User: How does a nanobody grip a surface where valine and tyrosine side chains sit among charged lysines and glutamates? The target is 50S ribosomal protein L7ae.

Target sequence: MNKILSILGLCMKAGLLSAGDASAENAIKSQNAKLVIVADDASANTKKKFYNSCEFYKVKIVYYGNKEELGKAVGKAERSVMAVCDDGFTKKLEGLLEA

Starting nanobody: QVQLVESGGGLVQPGGSLRLSCVASGFTSSSSQNYVIGWFRQAPGKEREGLSKIDSGTLGITSYSDSVKGRFTISRDNAKNTVYLQMNSLKPEDTAVYYCARRHILRYRDSEYNYWGQGTQVTVSS

Predicted structure:
Amino acid sequence: MNKILSILGLCMKAGLLSAGDASAENAIKSQNAKLVIVADDASANTKKKFYNSCEFYKVKIVYYGNKEELGKAVGKAERSVMAVCDDGFTKKLEGLLEA
Amino acid sequence: QVQLVESGGGLVQPGGSLRLSCVASGFTSSSSQNYVIGWFRQAPGKEREGLSKIDSGTLGITSYSDSVKGRFTISRDNAKNTVYLQMNSLKPEDTAVYYCARRHILRYRDSEYNYWGQGTQVTVSS
Repeated sequence: MNKILSILGLCMKAGLLSAGDASAENAIKSQNAKLVIVADDASANTKKKFYNSCEFYKVKIVYYGNKEELGKAVGKAERSVMAVCDDGFTKKLEGLLEA
Repeated sequence: QVQLVESGGGLVQPGGSLRLSCVASGFTSSSSQNYVIGWFRQAPGKEREGLSKIDSGTLGITSYSDSVKGRFTISRDNAKNTVYLQMNSLKPEDTAVYYCARRHILRYRDSEYNYWGQGTQVTVSS
């Protein structure tokens, strides 16, 4: 369906996506996260938390989609935040997200 | 079609203040969340220097170079599509052409600002 969402689903199936607040935070702190995607409708507190974490740990962050569609893309309930933990998936997603 | 226009420059005495404006036009509203507006300056014979930046997203996170931290304040008014640079305690070494520029949030390097204004002259002299 949507190419960004389809790639996130493939990334999840490959075990290279940390979907959810706690999982994404752990991926950032452990230097496994290569790109963090935050839903546009995430709370201000969530956006601030992940912006600060990504700035501190030097991880790329971007805003995209909504909680419902992000969750569905990876076979889960609503997800405000997810971390892409692979350089190949990250490069592909960056190209689409900048379009 | 995308334009950035600086204004507010001029002549000021040492210790004085100026407020620069950067008005953006031609950008789509849906694309504004993932962009960064930066202020730069270039004095004759010197390399262009990054001074401050502000993201255009919901947080409005700001940063400053050491050379201006504490003296300059960046802010924005999204309703007017305008970013400001408040410059206080101006010194003769602040004399330069000041530029605003825009880049995507995923691009981290100063060389990746792809939209630039024409610049506004600031001269600090007694």

Model: It has to cover nonpolar surface while leaving polar groups with partners or water. At the start, binder Asn34 in CDR1 meets target Val62 and Tyr63, CDR2 lies against the target helix bearing Lys47, Lys48 and Tyr51, and CDR3 reaches target Lys60, Val62, Glu94 and Glu98. Numbering is sequential along each chain and follows no antibody scheme. All structures and outcomes here are computed predictions, not laboratory measurements.

User: What does N34Y do in the first round?

Model: It makes a far poorer predicted binder. Binder Asn34 rests against target Val62 and Tyr63 and hydrogen-bonds to the latter's backbone. With tyrosine, the model cannot place the nanobody reliably, perhaps because the ring cannot reproduce that short polar link.

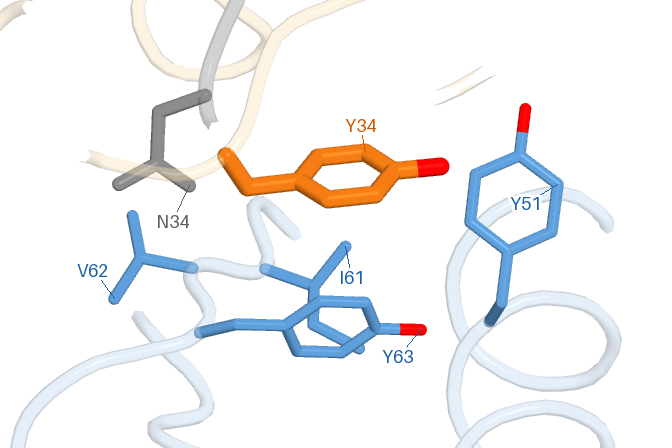
N34Y is shown near target Val62 and Tyr63, with the old side chain gray, the new one orange and target residues blue. These views use one predicted model apiece and draw its polar contacts as dashes; the discussion ignores those that don't recur across predictions.

User: And I105A, in CDR3?

Model: That scores below the start. Binder Ile105 leans on target Val62, and the alanine variant has no dependable pose. Trimming the side chain probably removes useful nonpolar contact with that strand.

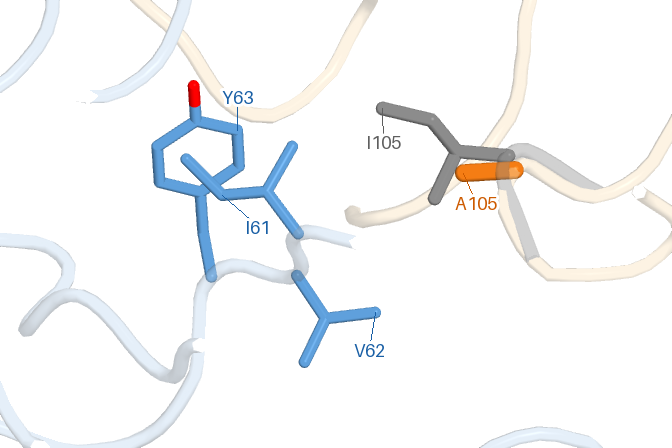
I105A appears beside target Ile61, Val62 and Tyr63.

User: What about T58Y, in CDR2?

Model: It scores about level, so the start remains the current lead. Binder Thr58 only grazes target Lys47, and tyrosine merely brushes that residue and target Ala44. The position seems too peripheral for the ring to matter.

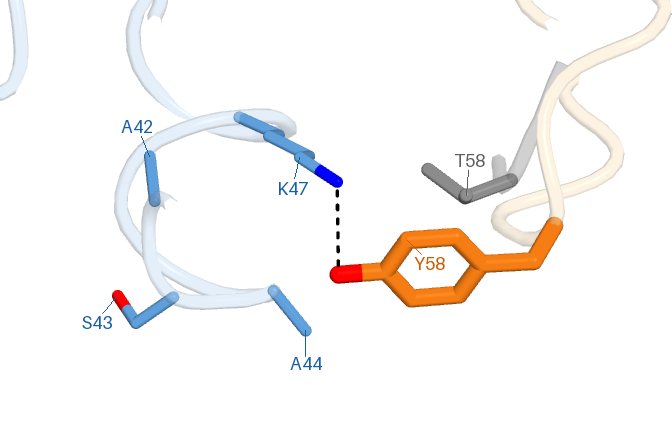
T58Y is drawn with target Ala42, Ser43, Ala44 and Lys47.

User: How does N34F/R107K fare?

Model: By the model, it is far less likely to bind. Phenylalanine lacks the hydrogen-bonding amide of binder Asn34, while lysine keeps the charge with which binder Arg107 forms a salt bridge to target Glu98. The pose is uncertain, and although N34Y casts suspicion on position 34, neither swap is isolated.

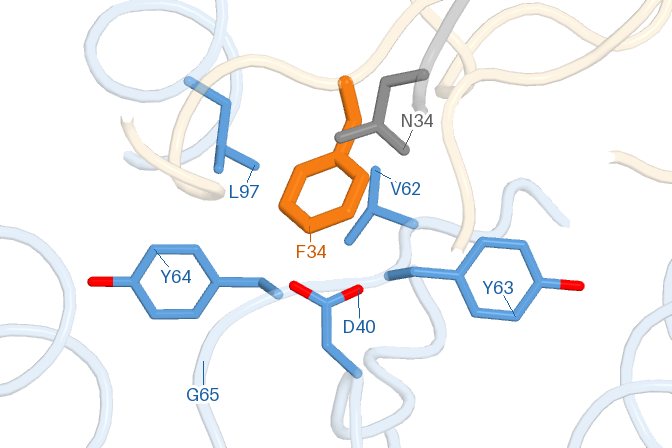
N34F is shown among target residues including Asp40, Val62 and Tyr63.

User: What happens with N34D?

Model: It scores far below the current lead, with no trustworthy placement. Aspartate is nearly the size of asparagine, so bulk alone cannot explain this position. Its side chain is charged and cannot donate a hydrogen bond, which may make it a poor partner for the backbone of target Tyr63.

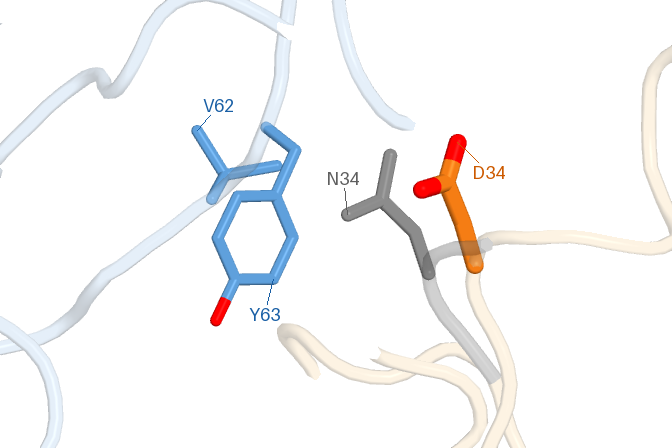
The N34D variant is laid onto the earlier pose beside target Val62 and Tyr63.

User: And N34W/L106Y?

Model: This is a much poorer predicted binder, and its pose is unresolved. Besides losing the Asn34 amide, the binder gives up Leu106, which nestles against target Val62, Glu94 and Glu98. The change at 34 could account for the drop, leaving the effect of Tyr106 unknown.

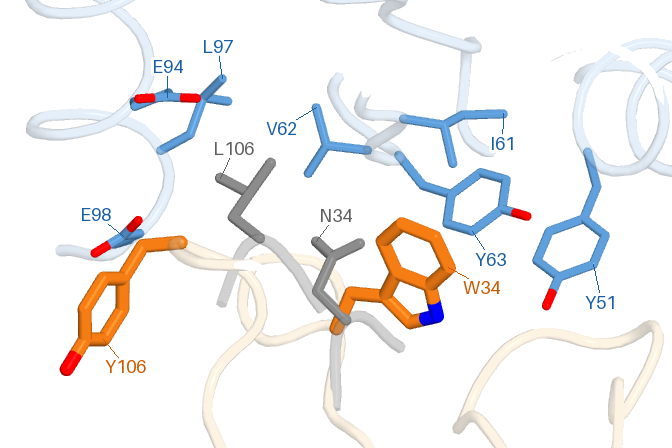
N34W/L106Y is overlaid on the earlier pose, with target Val62, Tyr63, Glu94 and Glu98.

User: Where does I61F/H104V land?

Model: Below the current lead. Binder Ile61 in CDR2 touches target Tyr51, and binder His104 in CDR3 lies against target Glu98. Valine may suit that acidic neighbor less than polar histidine does, but without a reliable pose or separate swaps the cause stays open.

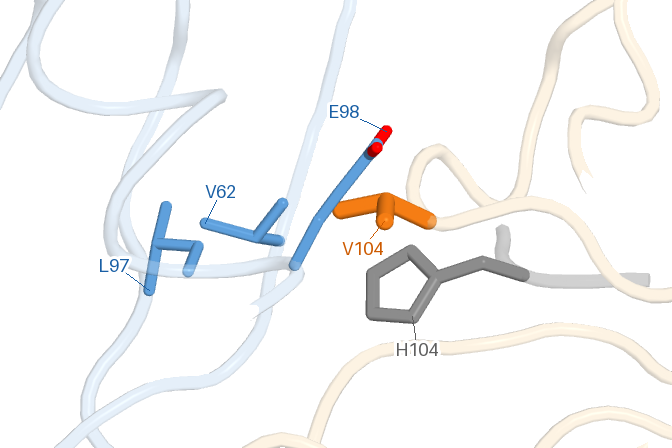
H104V appears with target Val62, Leu97 and Glu98.

User: What of N34I/D55F?

Model: The model finds it far less likely to bind and settles on no firm pose. Binder Asp55 in CDR2 only skims target Tyr51, whereas Asn34 supplies a hydrogen bond that isoleucine's side chain cannot. That loss is the likelier cause, though Phe55 may contribute.

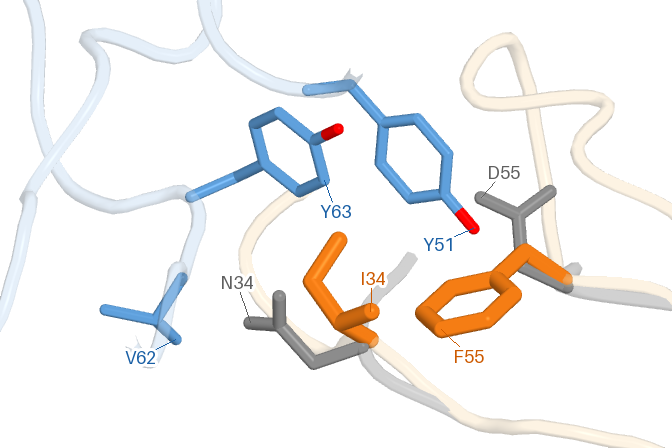
N34I/D55F is superimposed on the earlier pose near target Tyr51, Val62 and Tyr63.

User: How about L106R/R107W?

Model: It is a poorer predicted binder, so the start still leads. The swaps put a charge where binder Leu106 covers target Val62 and remove the charge that pairs binder Arg107 with target Glu98. Either could hurt, and the new pose is too uncertain to tell which.

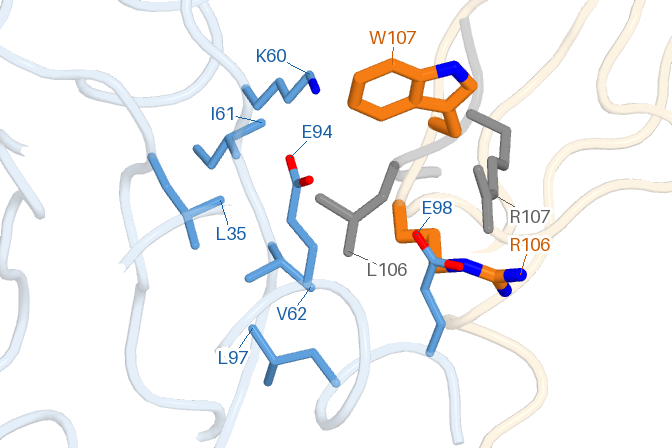
L106R/R107W is laid onto the earlier pose, with target Lys60, Val62, Glu94 and Glu98.

User: What does I61F/Y108R give?

Model: It scores far above the start and becomes the current lead. Where binder Ile61 touches only target Tyr51, Phe61 also reaches target Lys47 and Lys48, although binder Leu59 loses its contact with Lys48. A broad ring plausibly suits the hydrocarbon stems of those lysines. In CDR3, Arg108 keeps the tyrosine's contact with target Lys60, adds target Lys58 and forms a salt bridge with target Glu55. Both swaps carry forward, and neither earns sole credit. Since I61F also appears in the poorer I61F/H104V pair, suspicion there shifts toward H104V.

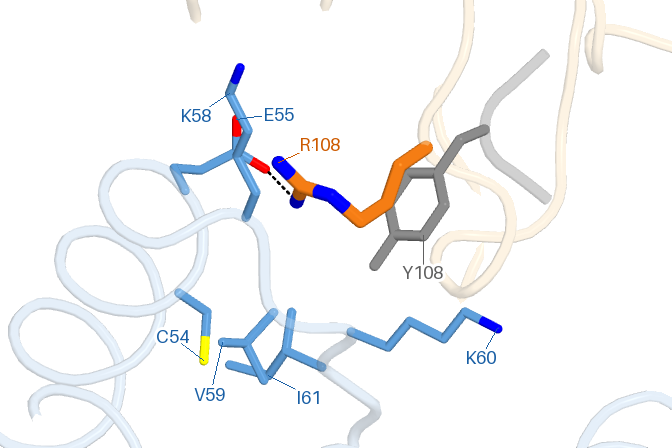
Y108R is shown with target residues including Glu55, Lys58 and Lys60.

User: On that background, what does N34L do?

Model: It falls far below the current lead, and no convincing pose emerges. Leucine is roughly asparagine's size but nonpolar, which again suggests that the binder needs the hydrogen bond to target Tyr63.

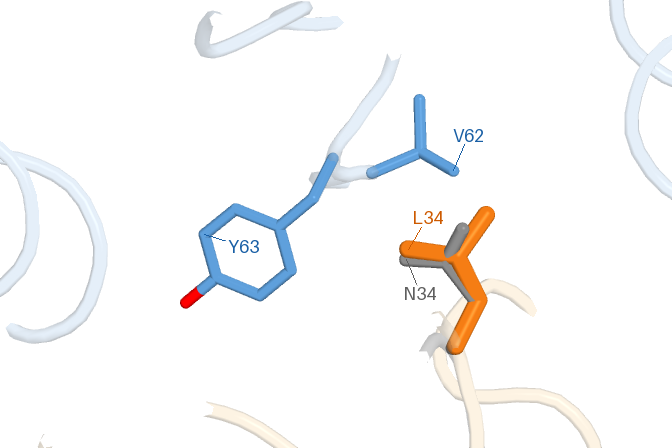
N34L is overlaid on the earlier pose next to target Val62 and Tyr63.

User: And L59G?

Model: Binding becomes less likely, by the model. In the current lead, binder Leu59 rests on target Ala44, while glycine makes no lasting contact. Lost packing or a floppier CDR2 could be responsible.

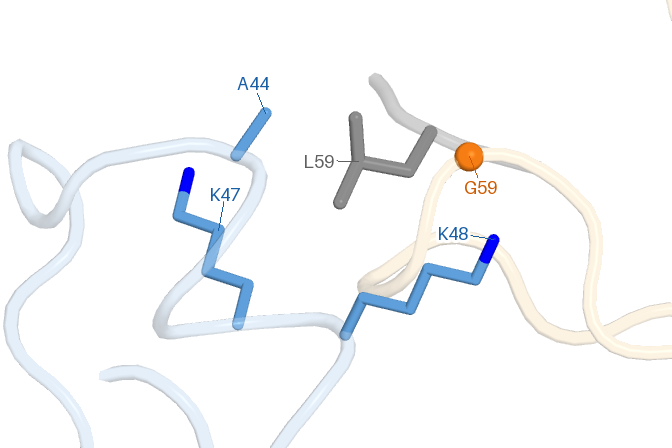
L59G is drawn beside target Ala44, Lys47 and Lys48.

User: What about L59D/I105L?

Model: The pair scores about the same and is not kept. Binder Asp59 still touches target Ala44, so having a side chain there may matter more than its being nonpolar. Binder Ile105 now spans target Ile61, Val62 and Tyr63, and leucine retains all but Val62. Both swaps look tolerated, though opposing effects could cancel.

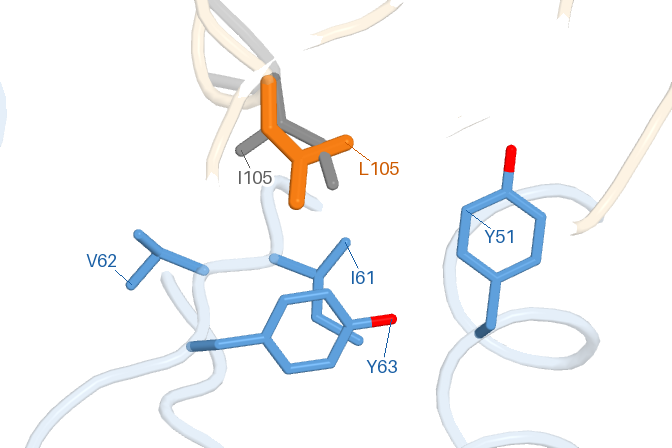
I105L appears with target Tyr51, Ile61, Val62 and Tyr63.

User: How does S29L, in CDR1, turn out?

Model: It is a better predicted binder and becomes the current lead. Neither serine nor leucine here holds a steady contact with the target, and binder Asn34 loses its packing against target Val62. The contacts do not explain this gain.

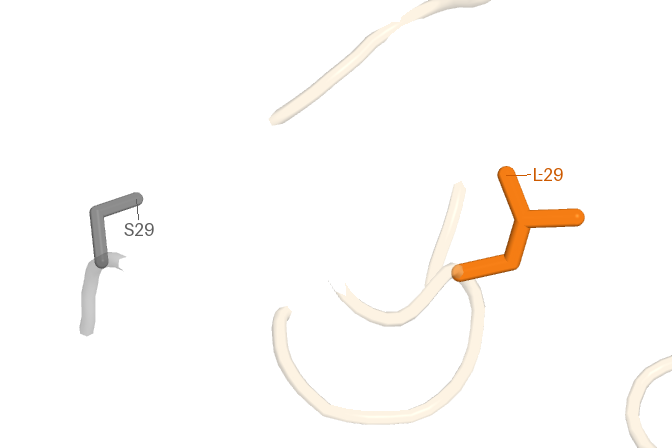
S29L is shown with the old binder laid onto the new pose and no target residue close enough to draw.

User: And S56L/R108L?

Model: That scores above the current lead, and both swaps carry forward. Binder position 56 in CDR2 has no stable target contact before or after. Binder Leu108 stays on target Lys60 but gives up target Lys58 and the salt bridge to Glu55. Elsewhere, binder Asn34 regains target Val62, and binder Leu106 picks up target Leu97. The bridge thus appears dispensable, and subtly better seating may explain the gain, but neither swap is isolated.

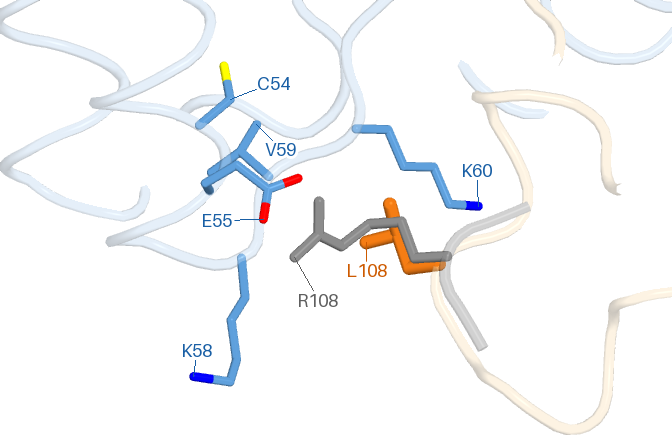
R108L is drawn with target residues including Glu55, Lys58 and Lys60.

User: What does N34Y do in this setting?

Model: It is far less likely to bind, by the model, and is dropped. The pose shifts: binder Tyr34 lies against target Lys48, Tyr51 and Asn52, hydrogen-bonding to Asn52 in place of the Tyr63 backbone. Binder Gln33 loses its hydrogen bond to target Asp40 and its contact with Tyr63, and binder His104 leaves target Glu98. The new contacts apparently cannot repay those losses.

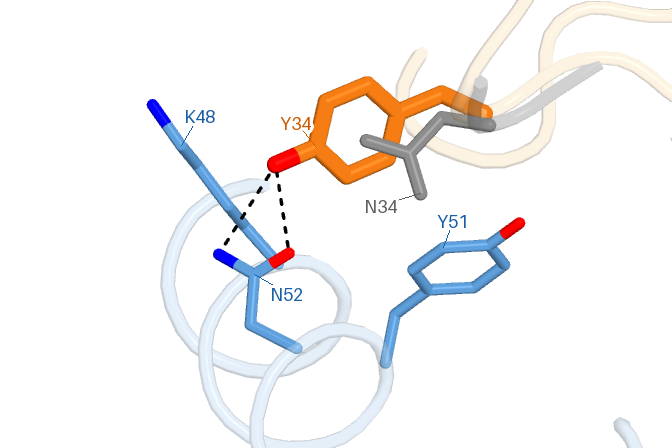
N34Y is shown near target Lys48, Tyr51 and Asn52, with the old binder laid onto the new pose.

User: Which design ranks highest overall?

Model: The one carrying S29L/S56L/I61F/Y108L relative to the start. It is a far better predicted binder, with a confidently modelled interface.

Its sequence: QVQLVESGGGLVQPGGSLRLSCVASGFTLSSSQNYVIGWFRQAPGKEREGLSKIDLGTLGFTSYSDSVKGRFTISRDNAKNTVYLQMNSLKPEDTAVYYCARRHILRLRDSEYNYWGQGTQVTVSS

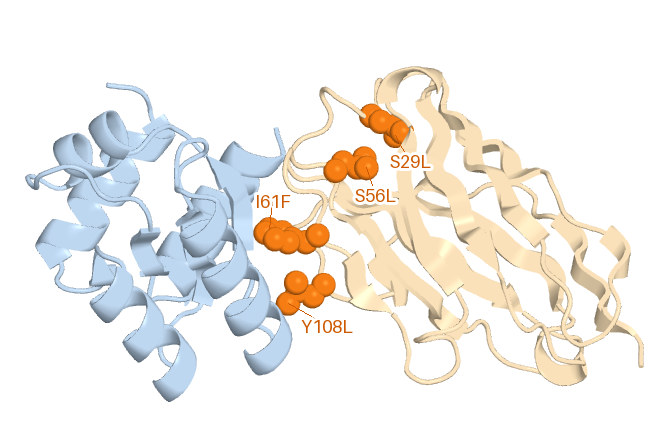
The whole final complex has the target in pale blue and the binder in pale orange, with side chains that differ from the start as orange spheres.

User: So what does this target want from a binder?

Model: Above all, the predictions favor asparagine at binder position 34, a small neutral amide bonded to the backbone of target Tyr63, with binder Gln33 alongside reaching target Asp40. In CDR3 they favor sizeable aliphatic side chains at 105 and 106, covering the target strand around Val62 and nearby Leu97, with binder His104 and positively charged Arg107 at target Glu98. Leucine at binder 108 suffices against target Lys60.

In CDR2, the best design sets aromatic Phe61 against target Lys47, Lys48 and Tyr51, keeps a side chain at 59 on target Ala44, and pairs binder Lys53 with target Glu55. Its leucines at 29 and 56 have no evident contact role.

The predictions argue against trimming binder 105 to alanine or 59 to glycine and, less certainly because the swaps come in pairs, against valine at 104 or arginine at 106 with tryptophan at 107. Most clearly, they disfavor replacing Asn34, where every aromatic, aliphatic or acidic variant tried scores far lower.